Scientist: The target is an Hpt domain-containing protein from Oscillospiraceae.

Target sequence: MKLEQAADSLKMDLKTTLSRFGGQEQLLMRFLTRLPGDPTFRQLEDAMAAKDWKMVEMSAHTLKGVAANLGLEELRFACDAVVVAVRQGRTEQLPQLMPAVREAFESACRIIGQLEG

Starting minibinder sequence: SDEFKEFLEEVIRFLENQGGDPETIERLKRAAKARDRSEVLEVLEELKEESDPPTASILALIKRFL

Co-folded model of the target and the binder:
């Protein structure tokens, strides 16, 4: 799968995303391929299991920033909802929000896994 | 295959195209050749502090995935 096809599957605005990387497709490709190995989603899940709300916020905020730079809008939005809920003290909502984060992350990883290097 | 050096080659190209300071970019090239991860991270932080917000955001991402 080439980058343009993957961007369509990821629902990524490829033009805007590439512009952040100076138009360098290879640089964007290197970041996308590193995302599945990034520990932040696992850290977020561990923090949720431990009910460590500060770490939930930190991990979700980190993953939101990574997603924003890579044009992963579904993941960004899901992570933002988690960050907002923690900041508002609405931690009872977090179990309902986490499935969207997991689904967006796992879907992105599956599509990224089909990229040609 | 040297993924560290290859990744940094793409990063250096990006910084050159964005008009980054040539002396600082040369420090980055030397650190990458020497595989000096600590110096690479230090130089990237200096570049991030000197960069406009869009470029600084990408440099933060680079540091994260390095």

All structures and binding effects here come from computation, with nothing measured in a laboratory.

How does the binder mutant F7→A/V11→A fare? In helix 1, F7 rests against the target's L27, R30, F31 and R34, while V11 only grazes L27.

Colleague: It scores below the starting design, which remains our template. A7 reaches only target R30, and A11 still grazes L27. Losing the ring probably leaves that patch poorly covered, though both swaps may contribute.

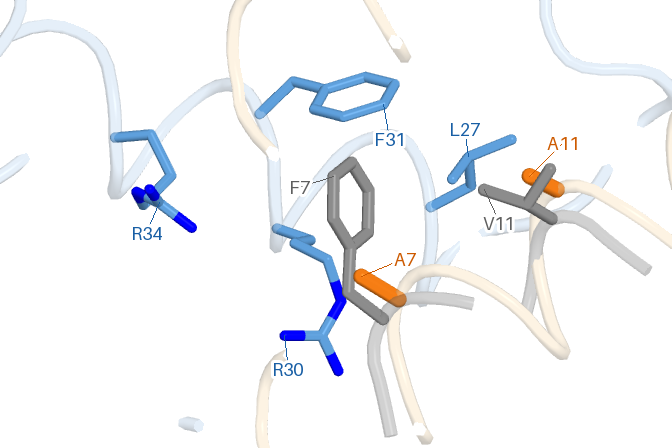
F7→A/V11→A beside target L27, R30, F31 and R34, with old side chains gray, new ones orange and target residues blue. These views use one predicted model apiece and draw its polar contacts as dashes; a bond that most other predictions lack is treated as absent in the text.

Scientist: And E10→Y/L66→K? E10 lies against target Q26 and L27, with a backbone hydrogen bond to Q24. L66, at the binder's tail, brushes target R34.

Colleague: That pair is predicted to diminish binding sharply, and the binder cannot be placed reliably. Tyrosine may fit poorly where glutamate sat, or lysine may repel the target's arginine.

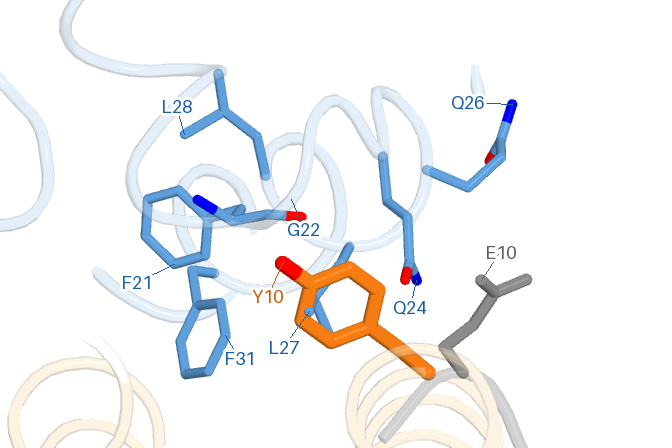
E10→Y laid onto the template's pose, near target Q24, Q26 and L27.

Scientist: What about E3→Y/L61→F? E3 skims target R30 and R34, while L61, in helix 4, nestles among target F21, F31, V66 and N69.

Colleague: It scores far below the template. Y3 hydrogen-bonds to target R34, and F61 trades N69 for L70, but the binder's F7 loses L27 and R34. A rigid ring in that pocket may disturb the surrounding fit.

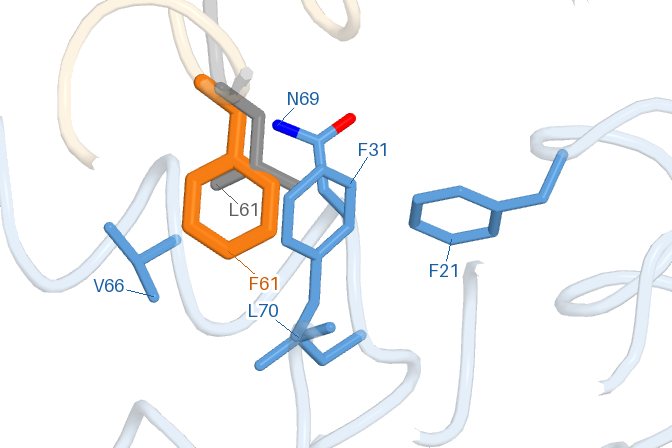
L61→F among target F21, F31, V66, N69 and L70.

Scientist: Suppose we take E3→I/R13→S/L61→Y, where R13 leans on target Q24.

Colleague: Predicted binding diminishes. I3 has no lasting contact, S13 hardly reaches target Q24, and Y61 gains L70 but loses F21. Backbone hydrogen bonds to target Q24 and R34 also disappear. Tyrosine may suit this greasy pocket poorly, although three swaps share the result.

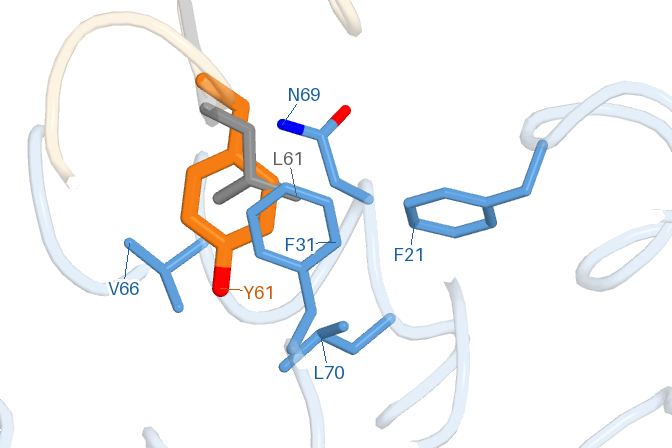
L61→Y with target F21, F31, V66, N69 and L70.

Scientist: E6→K/R64→S changes two charges. E6 forms a salt bridge with target R30; R64 forms one with target D38 and hydrogen-bonds to T40.

Colleague: This mutant scores below the template. K6 only brushes target R30, and S64 makes no steady contact. Both salt bridges are gone, a likely cost, since serine is too short to reach and lysine shares arginine's charge.

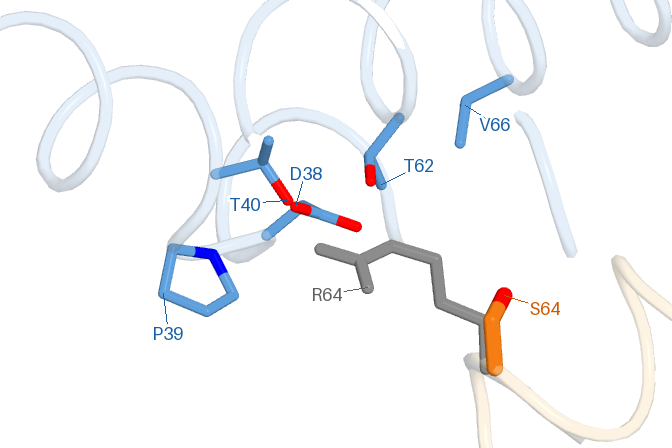
R64→S near target D38 and T40.

Scientist: How about E6→M/F7→L, replacing the partner of target R30 and the ring beside it?

Colleague: It scores about level, so the template stays. M6 lies along target R30, and L7 keeps R30 and F31 while losing L27 and R34. Nonpolar contact apparently suffices here, so neither the salt bridge nor the ring looks indispensable.

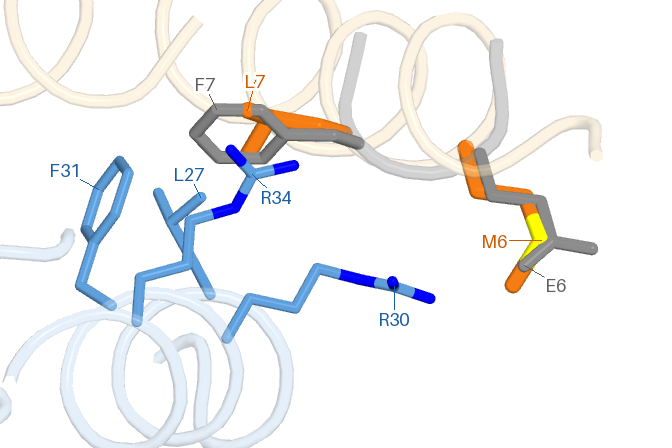
F7→L/E6→M facing target L27, R30, F31 and R34.

Scientist: Take E6→Q/I58→T/L61→V. Besides the bridging E6 and pocket-bound L61, this alters I58, which touches target R20, F21 and N69.

Colleague: It is predicted to diminish binding. Q6 scarcely meets target R30. T58 keeps F21 and hydrogen-bonds to R20's backbone, but V61 retains only F31 and N69. The smaller side chains probably underfill the hydrophobic site.

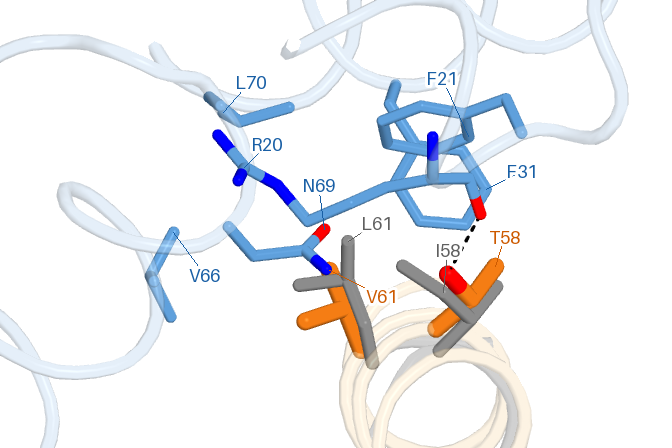
L61→V/I58→T beside target R20, F21, F31, V66 and N69.

Scientist: And F14→Y/L61→F? F14 sits against target F21, G22 and L27, with a backbone hydrogen bond to Q24.

Colleague: The pair scores below the template. Y14 preserves those contacts and F61 adds target L70, yet the binder's F65 loses target L35 and V66. Perhaps the new ring at 61 crowds its neighbor; the hydroxyl's effect is unresolved.

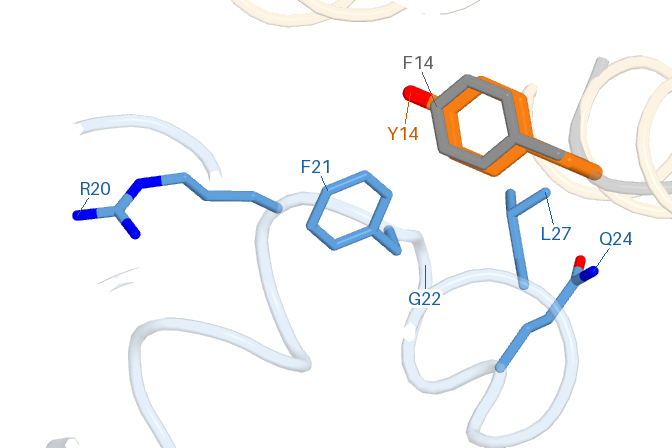
F14→Y near target F21, G22, Q24 and L27.

Scientist: What happens with I58→S/R64→I? I58 covers target F21 and its neighbors, and R64 holds D38 and T40.

Colleague: Predicted binding diminishes greatly, with no trustworthy placement. Serine offers little hydrophobic surface, and isoleucine cannot pair with an aspartate, so helix 4 plausibly loses two supports at once.

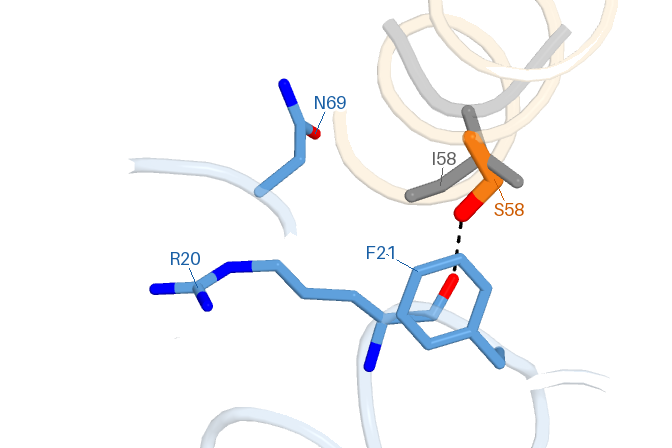
I58→S with target R20, F21 and N69.

Scientist: Consider L61→M/I62→V. L61 occupies the pocket of target F21, F31, V66 and N69, and I62 touches F31.

Colleague: It scores far above the template and replaces it. M61 keeps all four partners and adds target L70, while V62 still meets F31. Phenylalanine reached L70 too, so that contact alone is no explanation. Flexible, unbranched methionine may fit more comfortably, perhaps helped by the smaller valine next door.

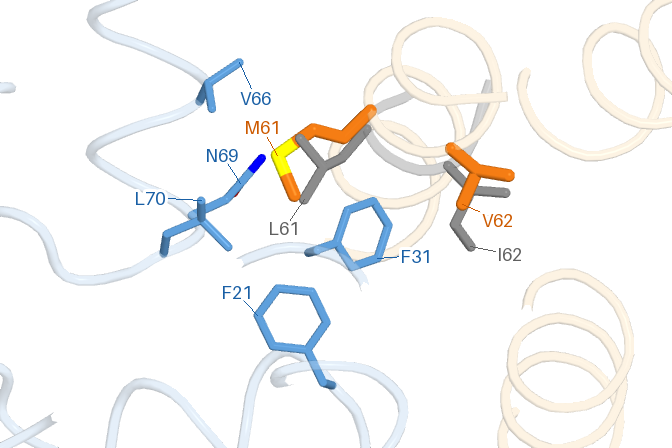
L61→M/I62→V among target F21, F31, V66, N69 and L70.

Scientist: On that template, what does E6→Q/N17→A do? E6 still bridges to target R30, and N17 grazes Q24.

Colleague: It is predicted to diminish binding. Q6 only skims target R30, and A17 has no stable partner. The binder's E10 takes over the salt bridge but gives up its hydrogen bonds to target Q24, which may be part of the cost.

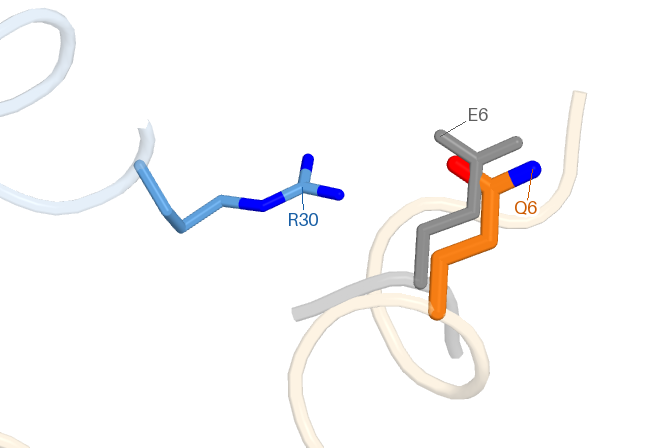
E6→Q beside target R30.

Scientist: What of F7→D/R64→K/F65→A? F7 covers target L27, R30, F31 and R34, and R64 engages D38, T40 and T62. F65 contacts target F31, R34, L35, D38 and V66, with a backbone hydrogen bond to R34.

Colleague: That scores far below the template, and its docking is uncertain. Aspartate against leucine and phenylalanine is a likely liability, and lysine may not reproduce arginine's hydrogen bonds. Alanine's own effect cannot be separated.

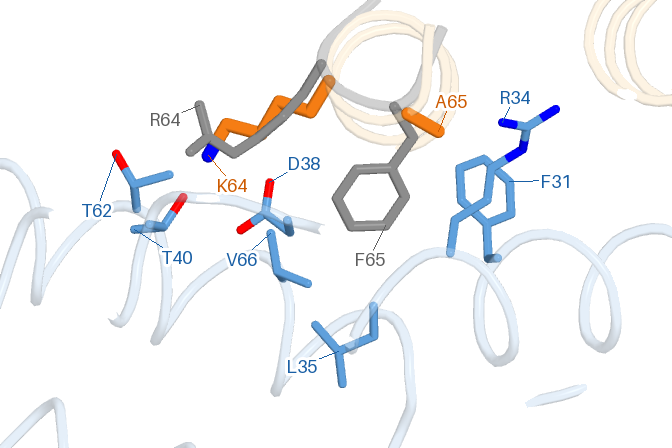
F65→A/R64→K laid onto the template's pose, near target F31, R34, D38 and T40.

Scientist: And M61→Q/R64→A/F65→D, altering the pocket methionine, the partner of target D38 and the adjacent ring?

Colleague: A steep drop in binding is predicted, without a dependable pose. Glutamine probably brings unwelcome polarity into the pocket, alanine cannot form the salt bridge, and aspartate may repel target D38.

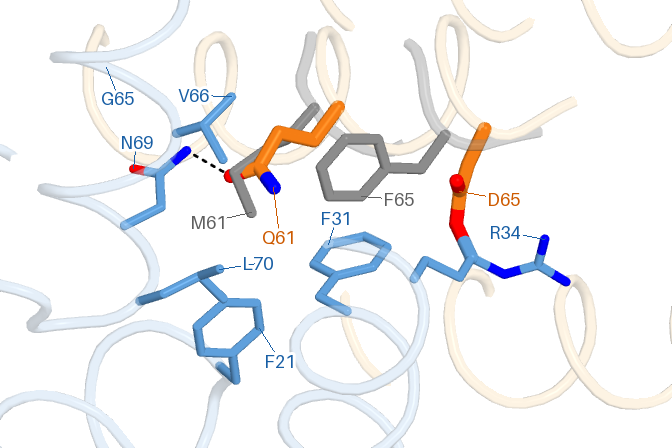
M61→Q/F65→D with target F21, F31, R34, V66 and N69.

Scientist: How does L8→M/Q18→V/F65→A compare? L8 has no regular target contact, Q18 brushes target G22, and F65 makes that broad contact around F31 and R34.

Colleague: It scores above the template, and all three swaps carry forward. M8 and V18 engage no more than their predecessors, and A65 keeps only target F31. Helix 1 rearranges its contacts: E10 replaces E6 in bridging to target R30, and N17 hydrogen-bonds to the backbone of target G22. That might explain the gain. The ring at 65 is evidently dispensable here, though alanine alone cannot take the credit.

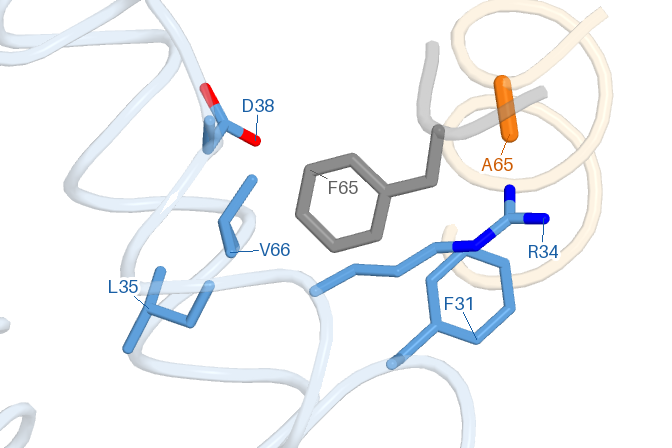
F65→A facing target F31, R34, L35, D38 and V66.

Scientist: Then E6→I/F7→W/E10→M? E6 now just grazes target R30, F7 touches L27, R30 and F31, and E10 contacts Q26 while bridging to R30.

Colleague: This is predicted to diminish binding substantially. I6 remains peripheral, W7 adds target R34, and M10 lies against Q26, L27 and R30. However, the salt bridge vanishes, and the binder's M61 loses target F21. Tryptophan's bulk may unseat helix 4.

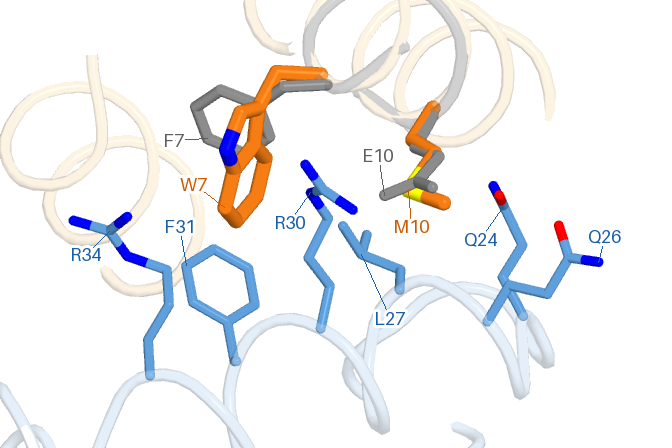
F7→W/E10→M near target Q26, L27, R30, F31 and R34.

Scientist: What about E6→A/F7→K/R13→Q? Alongside E6 and F7 at target R30, it changes R13, which now hydrogen-bonds to target Q26.

Colleague: The mutant scores far below the template, with no credible docked arrangement. Lysine would put a positive charge beside target R30 and against hydrophobic F31, making it the likeliest cause, though shortening R13 could matter too.

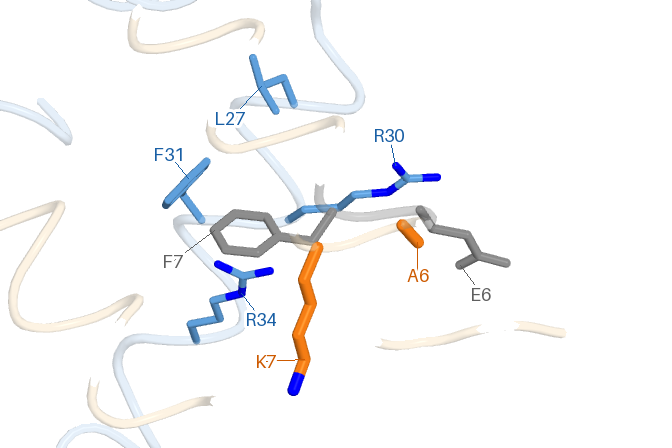
F7→K/E6→A beside target L27, R30, F31 and R34.

Scientist: And N17→A/G20→A? N17 touches target G22 and hydrogen-bonds to its backbone. G20, in a binder loop, has no persistent target contact.

Colleague: These swaps are predicted to boost binding, giving a new template. A17 still touches target G22 without the hydrogen bond, and A20 stays uninvolved, so contacts do not explain the gain. Alanine might steady helix 1 or the loop. Since N17→A also appeared in a lower-scoring mutant, its companion swap or the template probably matters.

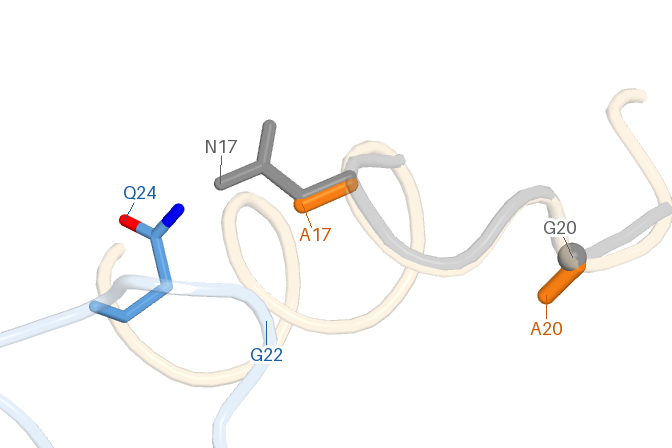
N17→A/G20→A near target G22 and Q24.

Scientist: How does E6→Q/E10→D/R13→W do? E6 skims target R30, E10 bridges to it while resting on Q26 and L27, and R13 hydrogen-bonds to Q26.

Colleague: It scores far below the template, and its position on the target is unresolved. Aspartate keeps the charge but may fall short of target R30, while tryptophan could crowd Q26.

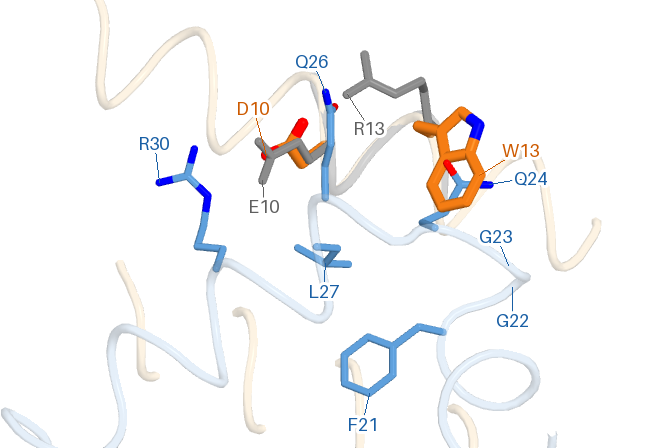
E10→D/R13→W laid onto the template's pose, near target Q26, L27 and R30.

Scientist: Which design comes out best overall, and what does this target want?

Colleague: The best carries L8→M/N17→A/Q18→V/G20→A/L61→M/I62→V/F65→A. It scores far above the start, with a confidently predicted interface.

Its sequence is: SDEFKEFMEEVIRFLEAVGADPETIERLKRAAKARDRSEVLEVLEELKEESDPPTASILAMVKRAL

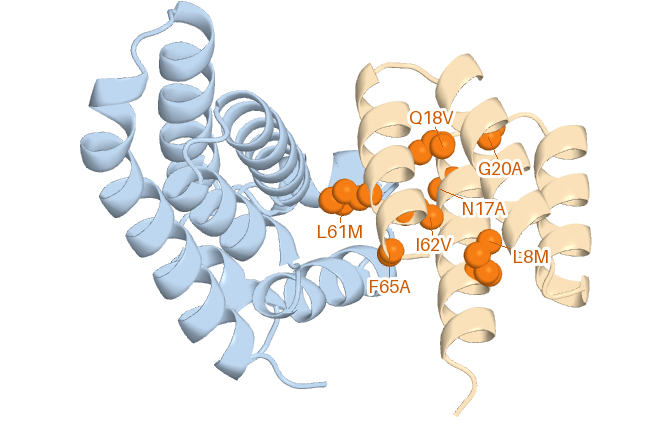
The whole final complex, with the target pale blue, the binder pale orange and side chains that differ from the start as orange spheres.

Colleague: The predictions favor a hydrophobic center over target F21, L27, F31 and V66. On the binder, that means phenylalanine at 7 and 14, isoleucine at 58, and flexible methionine at 61 beside valine at 62. Leucine looks tolerable at 7, and alanine suffices at 17 and 65.

Around that center they favor polar partners: the binder's E10 for target R30, R13 for Q26, S57 for N69, and R64 for D38 and T40. S57 is never varied, and every swap comes with others, so individual roles remain inferences.

The predictions argue against charge or tryptophan at binder position 7, aromatic, short or polar side chains at 61, small polar ones at 58, and replacing E10 or R64.